The starting design is a nanobody against BlsA from Corynebacterium jeikeium.

Nanobody sequence: QVQLQESGGGLVQPGGSLRLSCAASGRISDNYVMSWFRQAPGKEREFVAVAGRSGSSSFYADSVQGRFTVSRDDAKNTVYLQMNSLKPEDTAVYYCAIEEFPSSGPAKEYWGQGTQVTVSA

Target sequence: MVTKWIQNLSQSDLALLKNFVVQSGNIKSLSAQYSVSYPTMRARLDTLIEKIKIGDEEPDTFIAQLQAYAIDRKVPSQFVQEIAEIYYTRKE

Modelled complex:
Amino acid sequence: MVTKWIQNLSQSDLALLKNFVVQSGNIKSLSAQYSVSYPTMRARLDTLIEKIKIGDEEPDTFIAQLQAYAIDRKVPSQFVQEIAEIYYTRKE
Amino acid sequence: QVQLQESGGGLVQPGGSLRLSCAASGRISDNYVMSWFRQAPGKEREFVAVAGRSGSSSFYADSVQGRFTVSRDDAKNTVYLQMNSLKPEDTAVYYCAIEEFPSSGPAKEYWGQGTQVTVSA
């Protein structure tokens, strides 16, 4: 069984995570590997980090995927929270 | 195949403001950043700003920090660059770029045709 936070990552996310580890966390080297600027790599990594944190913090797989989707689409967090409340209420 | 179209350039006096827009079409992947670059005559193209897919992921070149703001409308696949307190040194062709992160190999780059910004008294 694959850990939940891994399941929420795309293939591109997983490749970046692997390459980050292979480069021993050196963001300059990682940027060179991808042929992008350091600020571009920083922005990409910040998105990856946010998706990982959601997978660690939210126990329900559907809600975690919805939160990850909201990050990718810049949907307001309050909207996601309202949907989550409805979801959990209906499970009663 | 991604197509980018910039708009909003023009002539402005020092201290003025402009807002650039860049609309992307044909794009479906969710693994990219959108960025702005500029190139002044006789100079190399330089990074200006990048907006990631997270609200906390905007980064700026030192020369524009505090004066320029990048934002995104992901529903429209559009990135904006608000340029305030413009200086003659900001005169350049401004390019919108998408840098797509694949599952293997280097990032794939897509570029717009550019929009001219001229700041002169």
């Amino acid at each position: 069984m694959v850990t939940k936070w891994i399941q929420n990552l795309s293939q591109s996310d997983l490749a970046l995570l692997k390459n980050f580890v292979v480069q021993s966390g050196n963001i300059k080297s990682l940027s060179a590997q991808y042929s992008v600027s350091y600020p571009t790599m920083r922005a990409r990594l910040d998105t990856l980090i946010e998706k990982i944190k959601i997978g660690d913090e939210e126990p329900d797989t559907f809600i975690a995927q919805l939160q990850a989707y909201a990050i990718d689409r810049k949907v307001p967090s309050q909207f996601v929270q309202e949907i989550a409340e409805i979801y959990y209420t209906r499970k009663e | 195949q991604v197509q980018l179209q910039e708009s909003g350039g023009g002539l402005v006096q020092p201290g003025g403001s402009l807002r650039l827009s860049c609309a992307a079409s044909g794009r479906i992947s969710d693994n990219y950043v959108m960025s702005w670059f500029r190139q002044a005559p006789g100079k190399e193209r330089e990074f200006v700003a990048v907006a990631g897919r997270s609200g906390s992921s905007s980064f700026y070149a030192d020369s524009v920090q505090g004066r320029f703001t990048v934002s995104r409308d992901d529903a429209k696949n559009t990135v904006y660059l608000q340029m305030n307190s413009l200086k003659p040194e900001d005169t350049a062709v401004y390019y919108c770029a998408i840098e797509e992160f694949p599952s293997s190999g280097p990032a794939k780059e897509y570029w717009g045709q550019g929009t001219q910004v001229t700041v002169s008294a």

In CDR3, binder F101 lies against target Y34, V36, T40, M41 and R44, and its backbone hydrogen-bonds to target S12. Binder E99 hydrogen-bonds to target T40, while binder P106 and A107 meet target Y34. Framework F47 and CDR2 residues V50 and F59 together cover target P39, R42 and A43. Binder D30 and R53 approach a charged stretch of the target, D72 to K74.

All structures and outcomes here are computed, not measured. Each step mutates the parent sequence, the best design so far.

Problem 1. What happens with V50->I in CDR2 and F101->H in CDR3?

Solution. The pair is predicted to diminish binding sharply, and no reliable pose emerges. Isoleucine adds bulk against target P39 and A43, while histidine puts a smaller, more polar ring on the largely nonpolar patch around target V36. Either could spoil the fit.

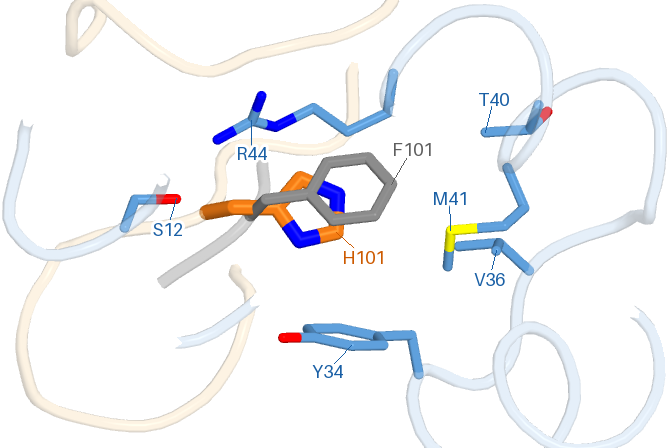
F101->H overlaid on the parent's pose, with the old side chain gray, the new one orange and target residues, including Y34, V36 and M41, blue. Here and below, any dashes link polar atoms that lie close in one sampled model; the description keeps to bonds found in a majority of the models.

Problem 2. How do F59->Q in CDR2 and A107->G in CDR3 fare?

Solution. Predicted binding is greatly diminished, and the binder's placement is uncertain. Glutamine removes the ring resting on target R42 and A43. Glycine can still make a backbone hydrogen bond to target Y34, but may loosen the loop that presents it.

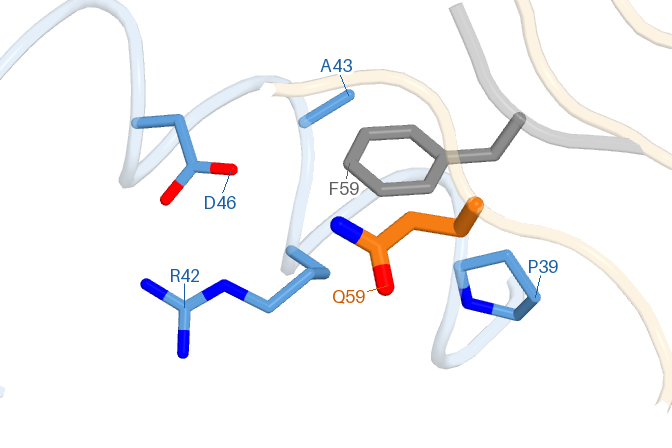
F59->Q beside target P39, R42, A43 and D46.

Problem 3. What follows from S57->D in CDR2 and P106->L in CDR3?

Solution. They are predicted to diminish binding severely, leaving no dependable pose. Binder S57 grazes target A43 and D46, so aspartate may meet charge repulsion. Leucine also gives up proline's rigidity beside target Y34.

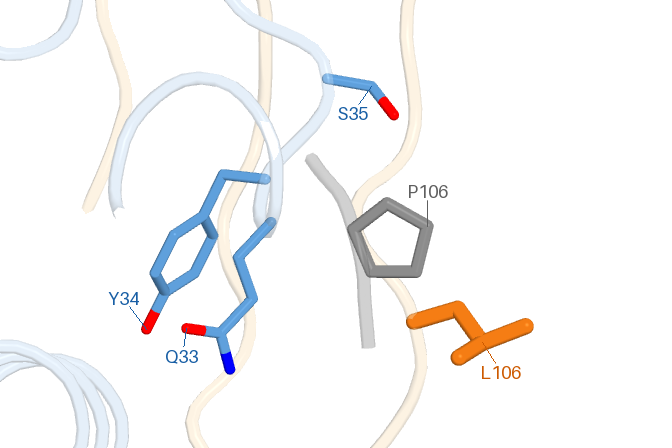
P106->L overlaid on the parent's pose near target Q33, Y34 and S35.

Problem 4. What if P106->L comes with D30->E in CDR1?

Solution. This step is predicted to diminish binding. Leucine keeps proline's contact with target Y34. Binder D30 lies near the like-charged target D72, whereas glutamate only brushes target S10 and R73. Both leucine variants do poorly, which suggests that proline helps shape the loop, though neither isolates it.

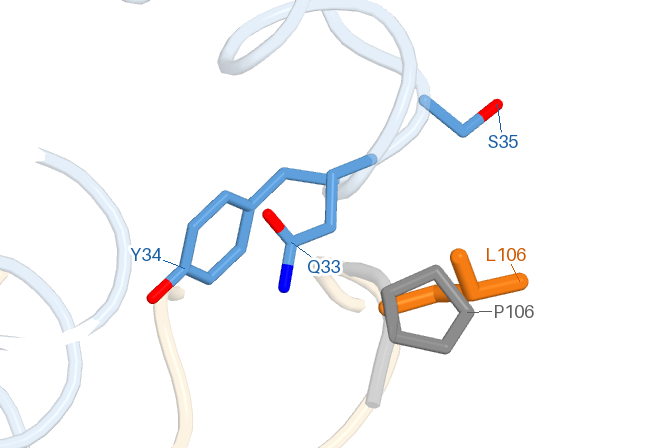
P106->L beside target Q33, Y34 and S35.

Problem 5. What do G52->H and S54->D, both in CDR2, do?

Solution. Binding is predicted to diminish steeply, with no clear pose. The original residues only skim target A43 and E50, respectively. Histidine may lack room where glycine fits, and aspartate may repel the target's glutamate.

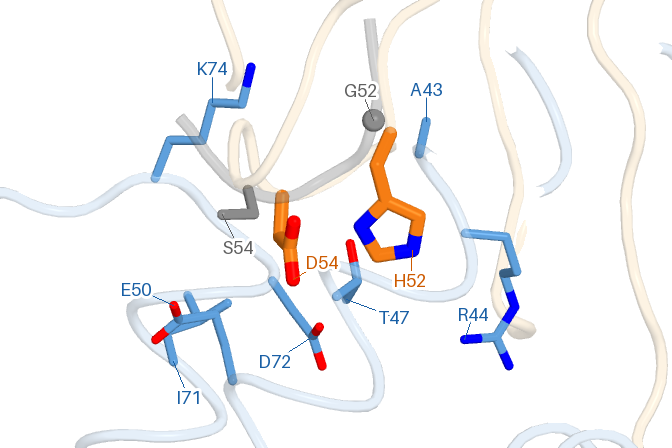
G52->H and S54->D overlaid on the parent's pose near target A43, T47 and E50.

Problem 6. How does the design respond to S57->N in CDR2 and F101->W in CDR3?

Solution. The mutations are predicted to diminish binding greatly, and the binder cannot be placed reliably. Tryptophan may be too large for phenylalanine's site among target Y34, V36 and R44. Asparagine, near target D46, could also contribute.

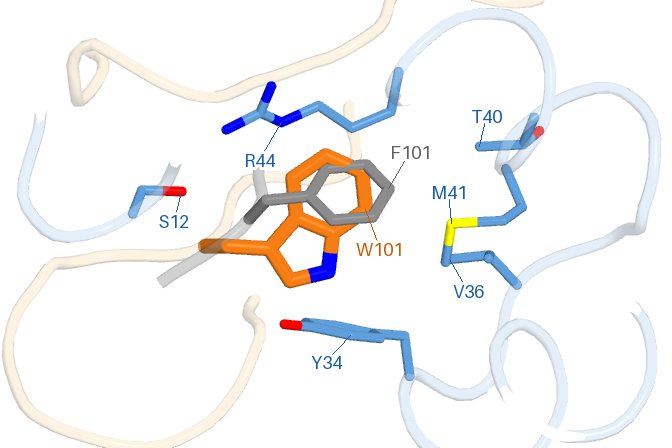
F101->W overlaid on the parent's pose among target Y34, V36, M41 and R44.

Problem 7. What comes of D30->K, R53->Y and E99->L, one in each CDR?

Solution. Predicted binding diminishes sharply, without a trustworthy pose. Lysine might be expected to suit target D72. However, tyrosine replaces an arginine that hydrogen-bonds to that residue's backbone, and leucine cannot keep glutamate's hydrogen bond to target T40. These losses may outweigh any gain.

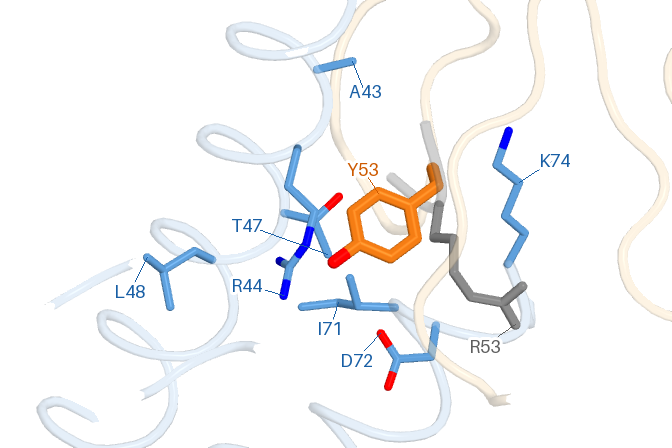
R53->Y overlaid on the parent's pose near target T47, I71, D72 and K74.

Problem 8. What about R53->W in CDR2 with E99->L and S103->D in CDR3?

Solution. The trio is predicted to diminish binding heavily, and the pose is unresolved. The side chains bonding to target D72 and T40 are again replaced, and a charge appears where serine grazes target Q11, S12 and A15. E99->L is common to this step and the previous one, making it a suspect, though an unproven one.

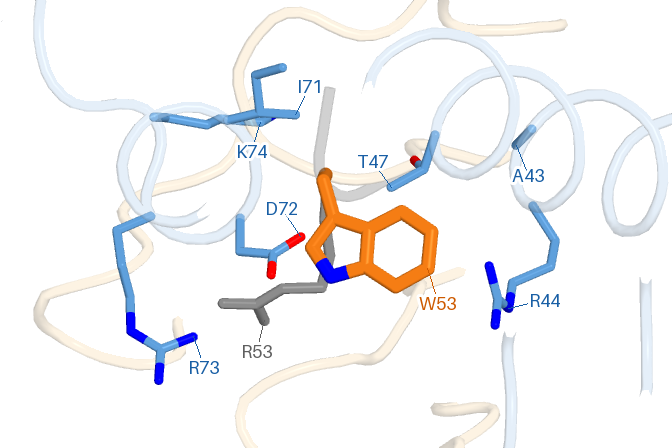
R53->W overlaid on the parent's pose near target T47, D72, R73 and K74.

Problem 9. What is the effect of A51->G and S57->R in CDR2?

Solution. They are predicted to boost binding, and both enter the parent sequence. Where serine scarcely reaches the target, binder R57 forms a salt bridge with target D46. This plausibly outweighs its closeness to the positive target R42 and the loss of binder R53's contacts with target D72. Binder position 51 makes no lasting contact before or after, but could influence loop shape.

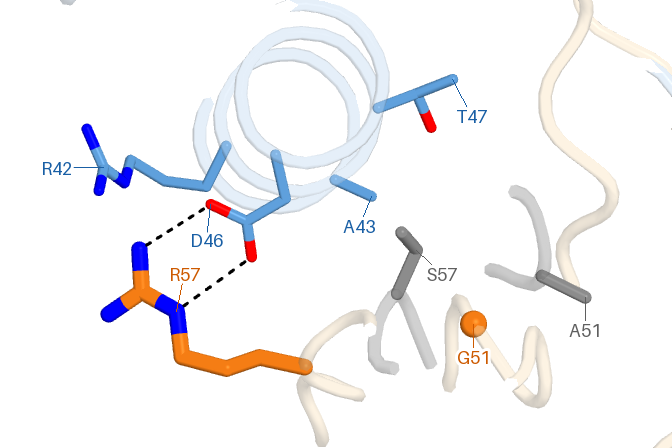
S57->R and A51->G with target R42, A43, D46 and T47.

Problem 10. How do I28->M in CDR1 and S104->G in CDR3 affect the new parent sequence?

Solution. Together they are predicted to diminish binding greatly. Neither position touches the target consistently, before or after. Elsewhere, binder P106 loses contact with target Y34 and binder D30 comes to rest on target K74. The contacts do not explain so large a drop.

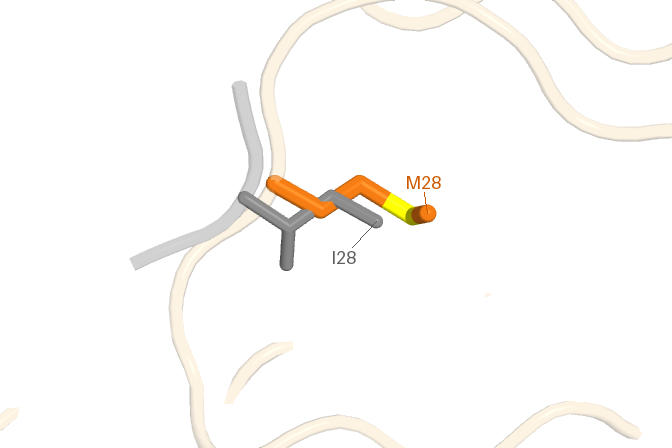
I28->M, with no target residue near enough to draw.

Problem 11. What if I28->M comes with D30->Y in CDR1 and R53->W in CDR2?

Solution. This combination is predicted to boost binding, and all three carry forward. Binder W53 lies against target K74, replacing arginine's hydrogen bond to the target I71 backbone. A broad ring suits lysine's long side chain. The binder M28 backbone hydrogen-bonds to target R73, while binder Y30, like the aspartate before it, makes only glancing contact.

New hydrogen bonds also join binder N31 to target D72, and binder Y32 and R72 to target K74, although contacts of binder N31 with target S10 and binder V33 with target T40 disappear. A closer fit along the charged stretch may explain the gain. I28->M and R53->W both appear in earlier losing steps, so context evidently matters.

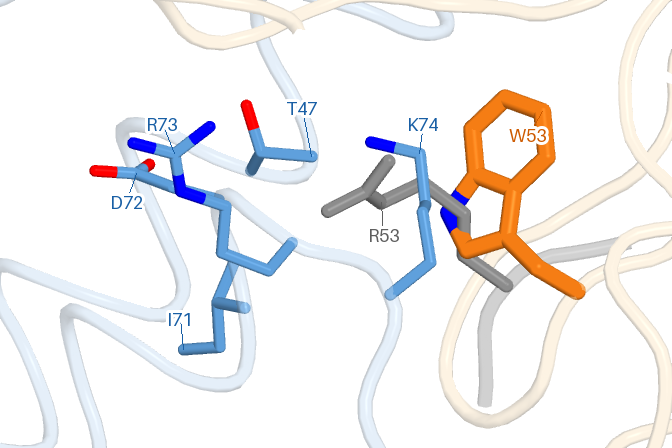
R53->W beside target I71, D72, R73 and K74.

Problem 12. What results from E99->H and S103->Q in CDR3?

Solution. Predicted binding diminishes, and the binder adopts a different pose. Histidine sits against target Y69, whereas glutamate bonds to target T40. Glutamine brushes target T61, whereas serine rests on target Q11. The shift fits an anchoring role for binder E99, without proving it.

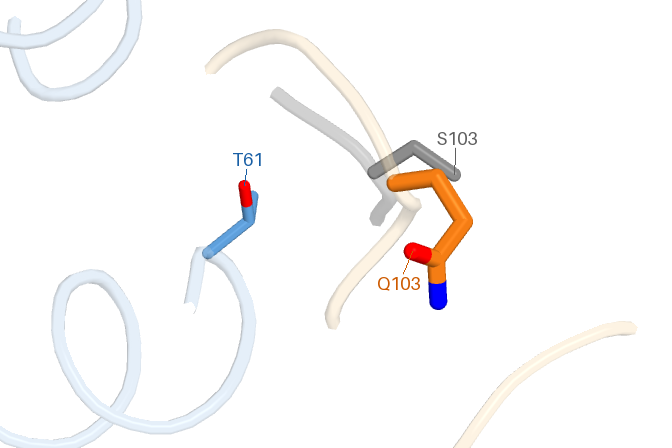
S103->Q near target T61, with the parent overlaid on the new pose.

Problem 13. How do G55->L in CDR2 and A107->S in CDR3 fare?

Solution. They are predicted to diminish binding sharply. Leucine settles against target E50 and I71, where glycine hardly makes contact. Serine keeps the backbone hydrogen bond with target Y34 and adds one through its side chain. Binder Y30 gains contacts with target D72 and R73, but binder N31 loses its bond to target D72 and binder V33 leaves target A43. The added bulk may disturb the wider fit, though the contacts give no clear explanation.

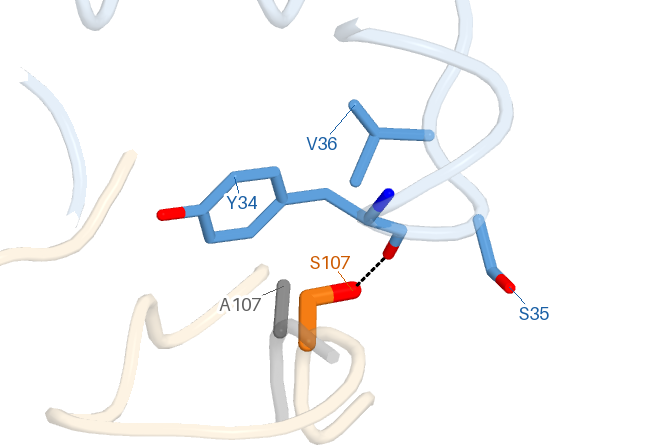
A107->S beside target Y34, S35 and V36.

Problem 14. What happens with F59->Y in CDR2 and S104->G in CDR3?

Solution. A boost in binding is predicted, and both join the parent sequence. Tyrosine keeps the ring on target P39, R42 and A43 and adds packing and a hydrogen bond with target D46. Binder position 104, previously without a stable contact, now hydrogen-bonds through its backbone to target N19, perhaps thanks to glycine's flexibility.

These gains seem to outweigh the loss of binder R57's salt bridge and some packing by binder V33 and F101. S104->G also features in the losing step 10, so it is no guarantee of improvement.

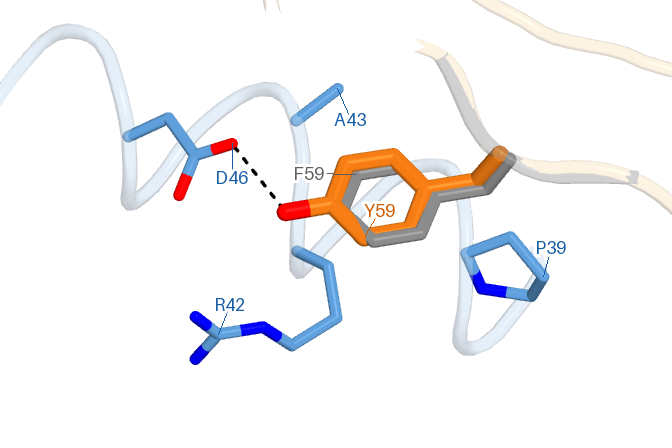
F59->Y beside target P39, R42, A43 and D46.

Problem 15. What do V50->N in CDR2 and G104->L in CDR3 do?

Solution. The pair is predicted to diminish binding. Asparagine trades valine's nonpolar contact with target P39 and A43 for a hydrogen bond to the target P39 backbone. Leucine loses the bond to target N19. Binder N31 and Y32 also lose their bonds to target D72 and K74, and new CDR1 contacts apparently fail to compensate.

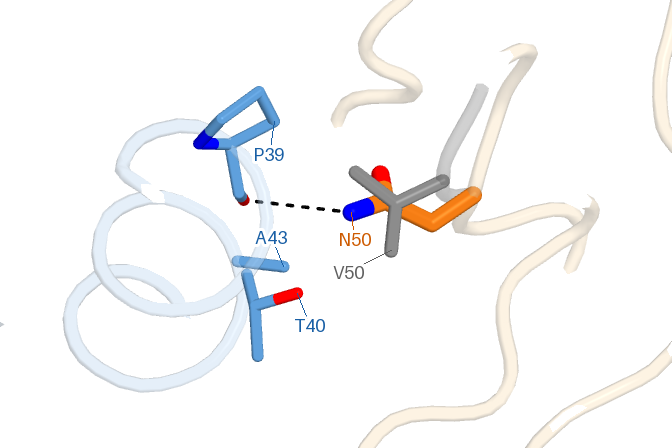
V50->N beside target P39, T40 and A43.

Problem 16. What follows from R57->E in CDR2 with G104->R and A107->Y in CDR3?

Solution. Binding is predicted to diminish severely, and no convincing pose remains. Glutamate may repel target D46, while the two bulky replacements could disrupt the backbone hydrogen bonds to target N19 and Y34.

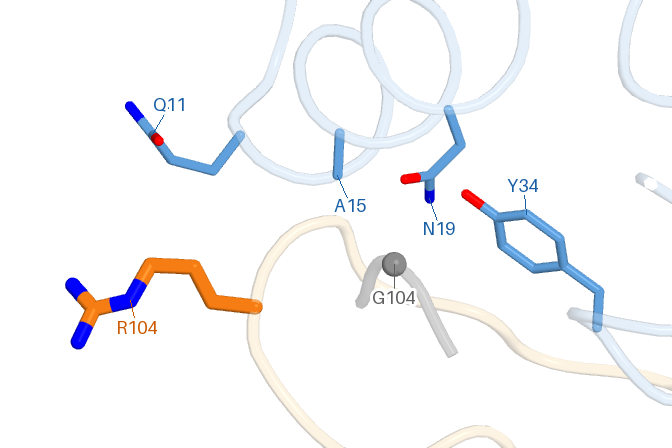
G104->R overlaid on the parent's pose near target Q11, A15, N19 and Y34.

The best design comes from step 14 and is predicted to bind far better than the start. It carries I28->M, D30->Y, A51->G, R53->W, S57->R, F59->Y and S104->G.

Final sequence: QVQLQESGGGLVQPGGSLRLSCAASGRMSYNYVMSWFRQAPGKEREFVAVGGWSGSRSYYADSVQGRFTVSRDDAKNTVYLQMNSLKPEDTAVYYCAIEEFPSGGPAKEYWGQGTQVTVSA

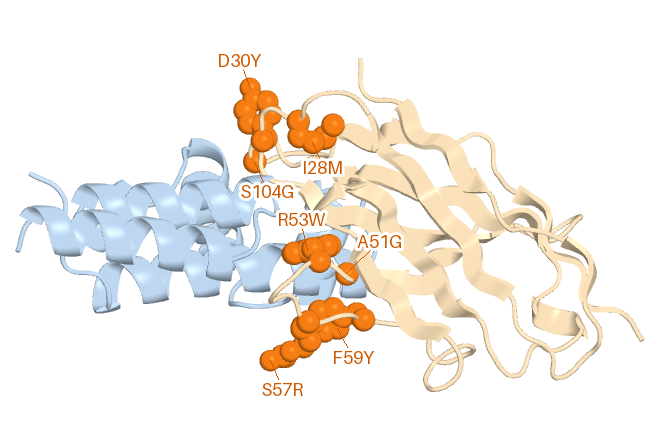
The final complex, with the target pale blue, the binder pale orange and side chains that differ from the start as orange spheres.

The predictions favor a binder that covers target P39 and A43 with nonpolar surfaces, supplied by binder V33, F47, V50 and Y59, whose hydroxyl also suits target D46. In CDR3, they favor phenylalanine at 101 against target Y34, V36 and R44, glutamate at 99 for target T40, and proline at 106. Small residues at binder 104 and 107 allow backbone hydrogen bonds to target N19 and Y34. Along target D72 to K74, the favored arrangement combines aromatic packing from binder Y32 and W53 with hydrogen bonds from CDR1 and framework R72.

The predictions disfavor designs with acidic residues at binder 54 or 57, near target E50 and D46, added bulk at binder 52, 55, 104 or 107, or the tested replacements of binder V50, E99, F101 and P106. Because every step changes several residues, each preference is inferred from combinations.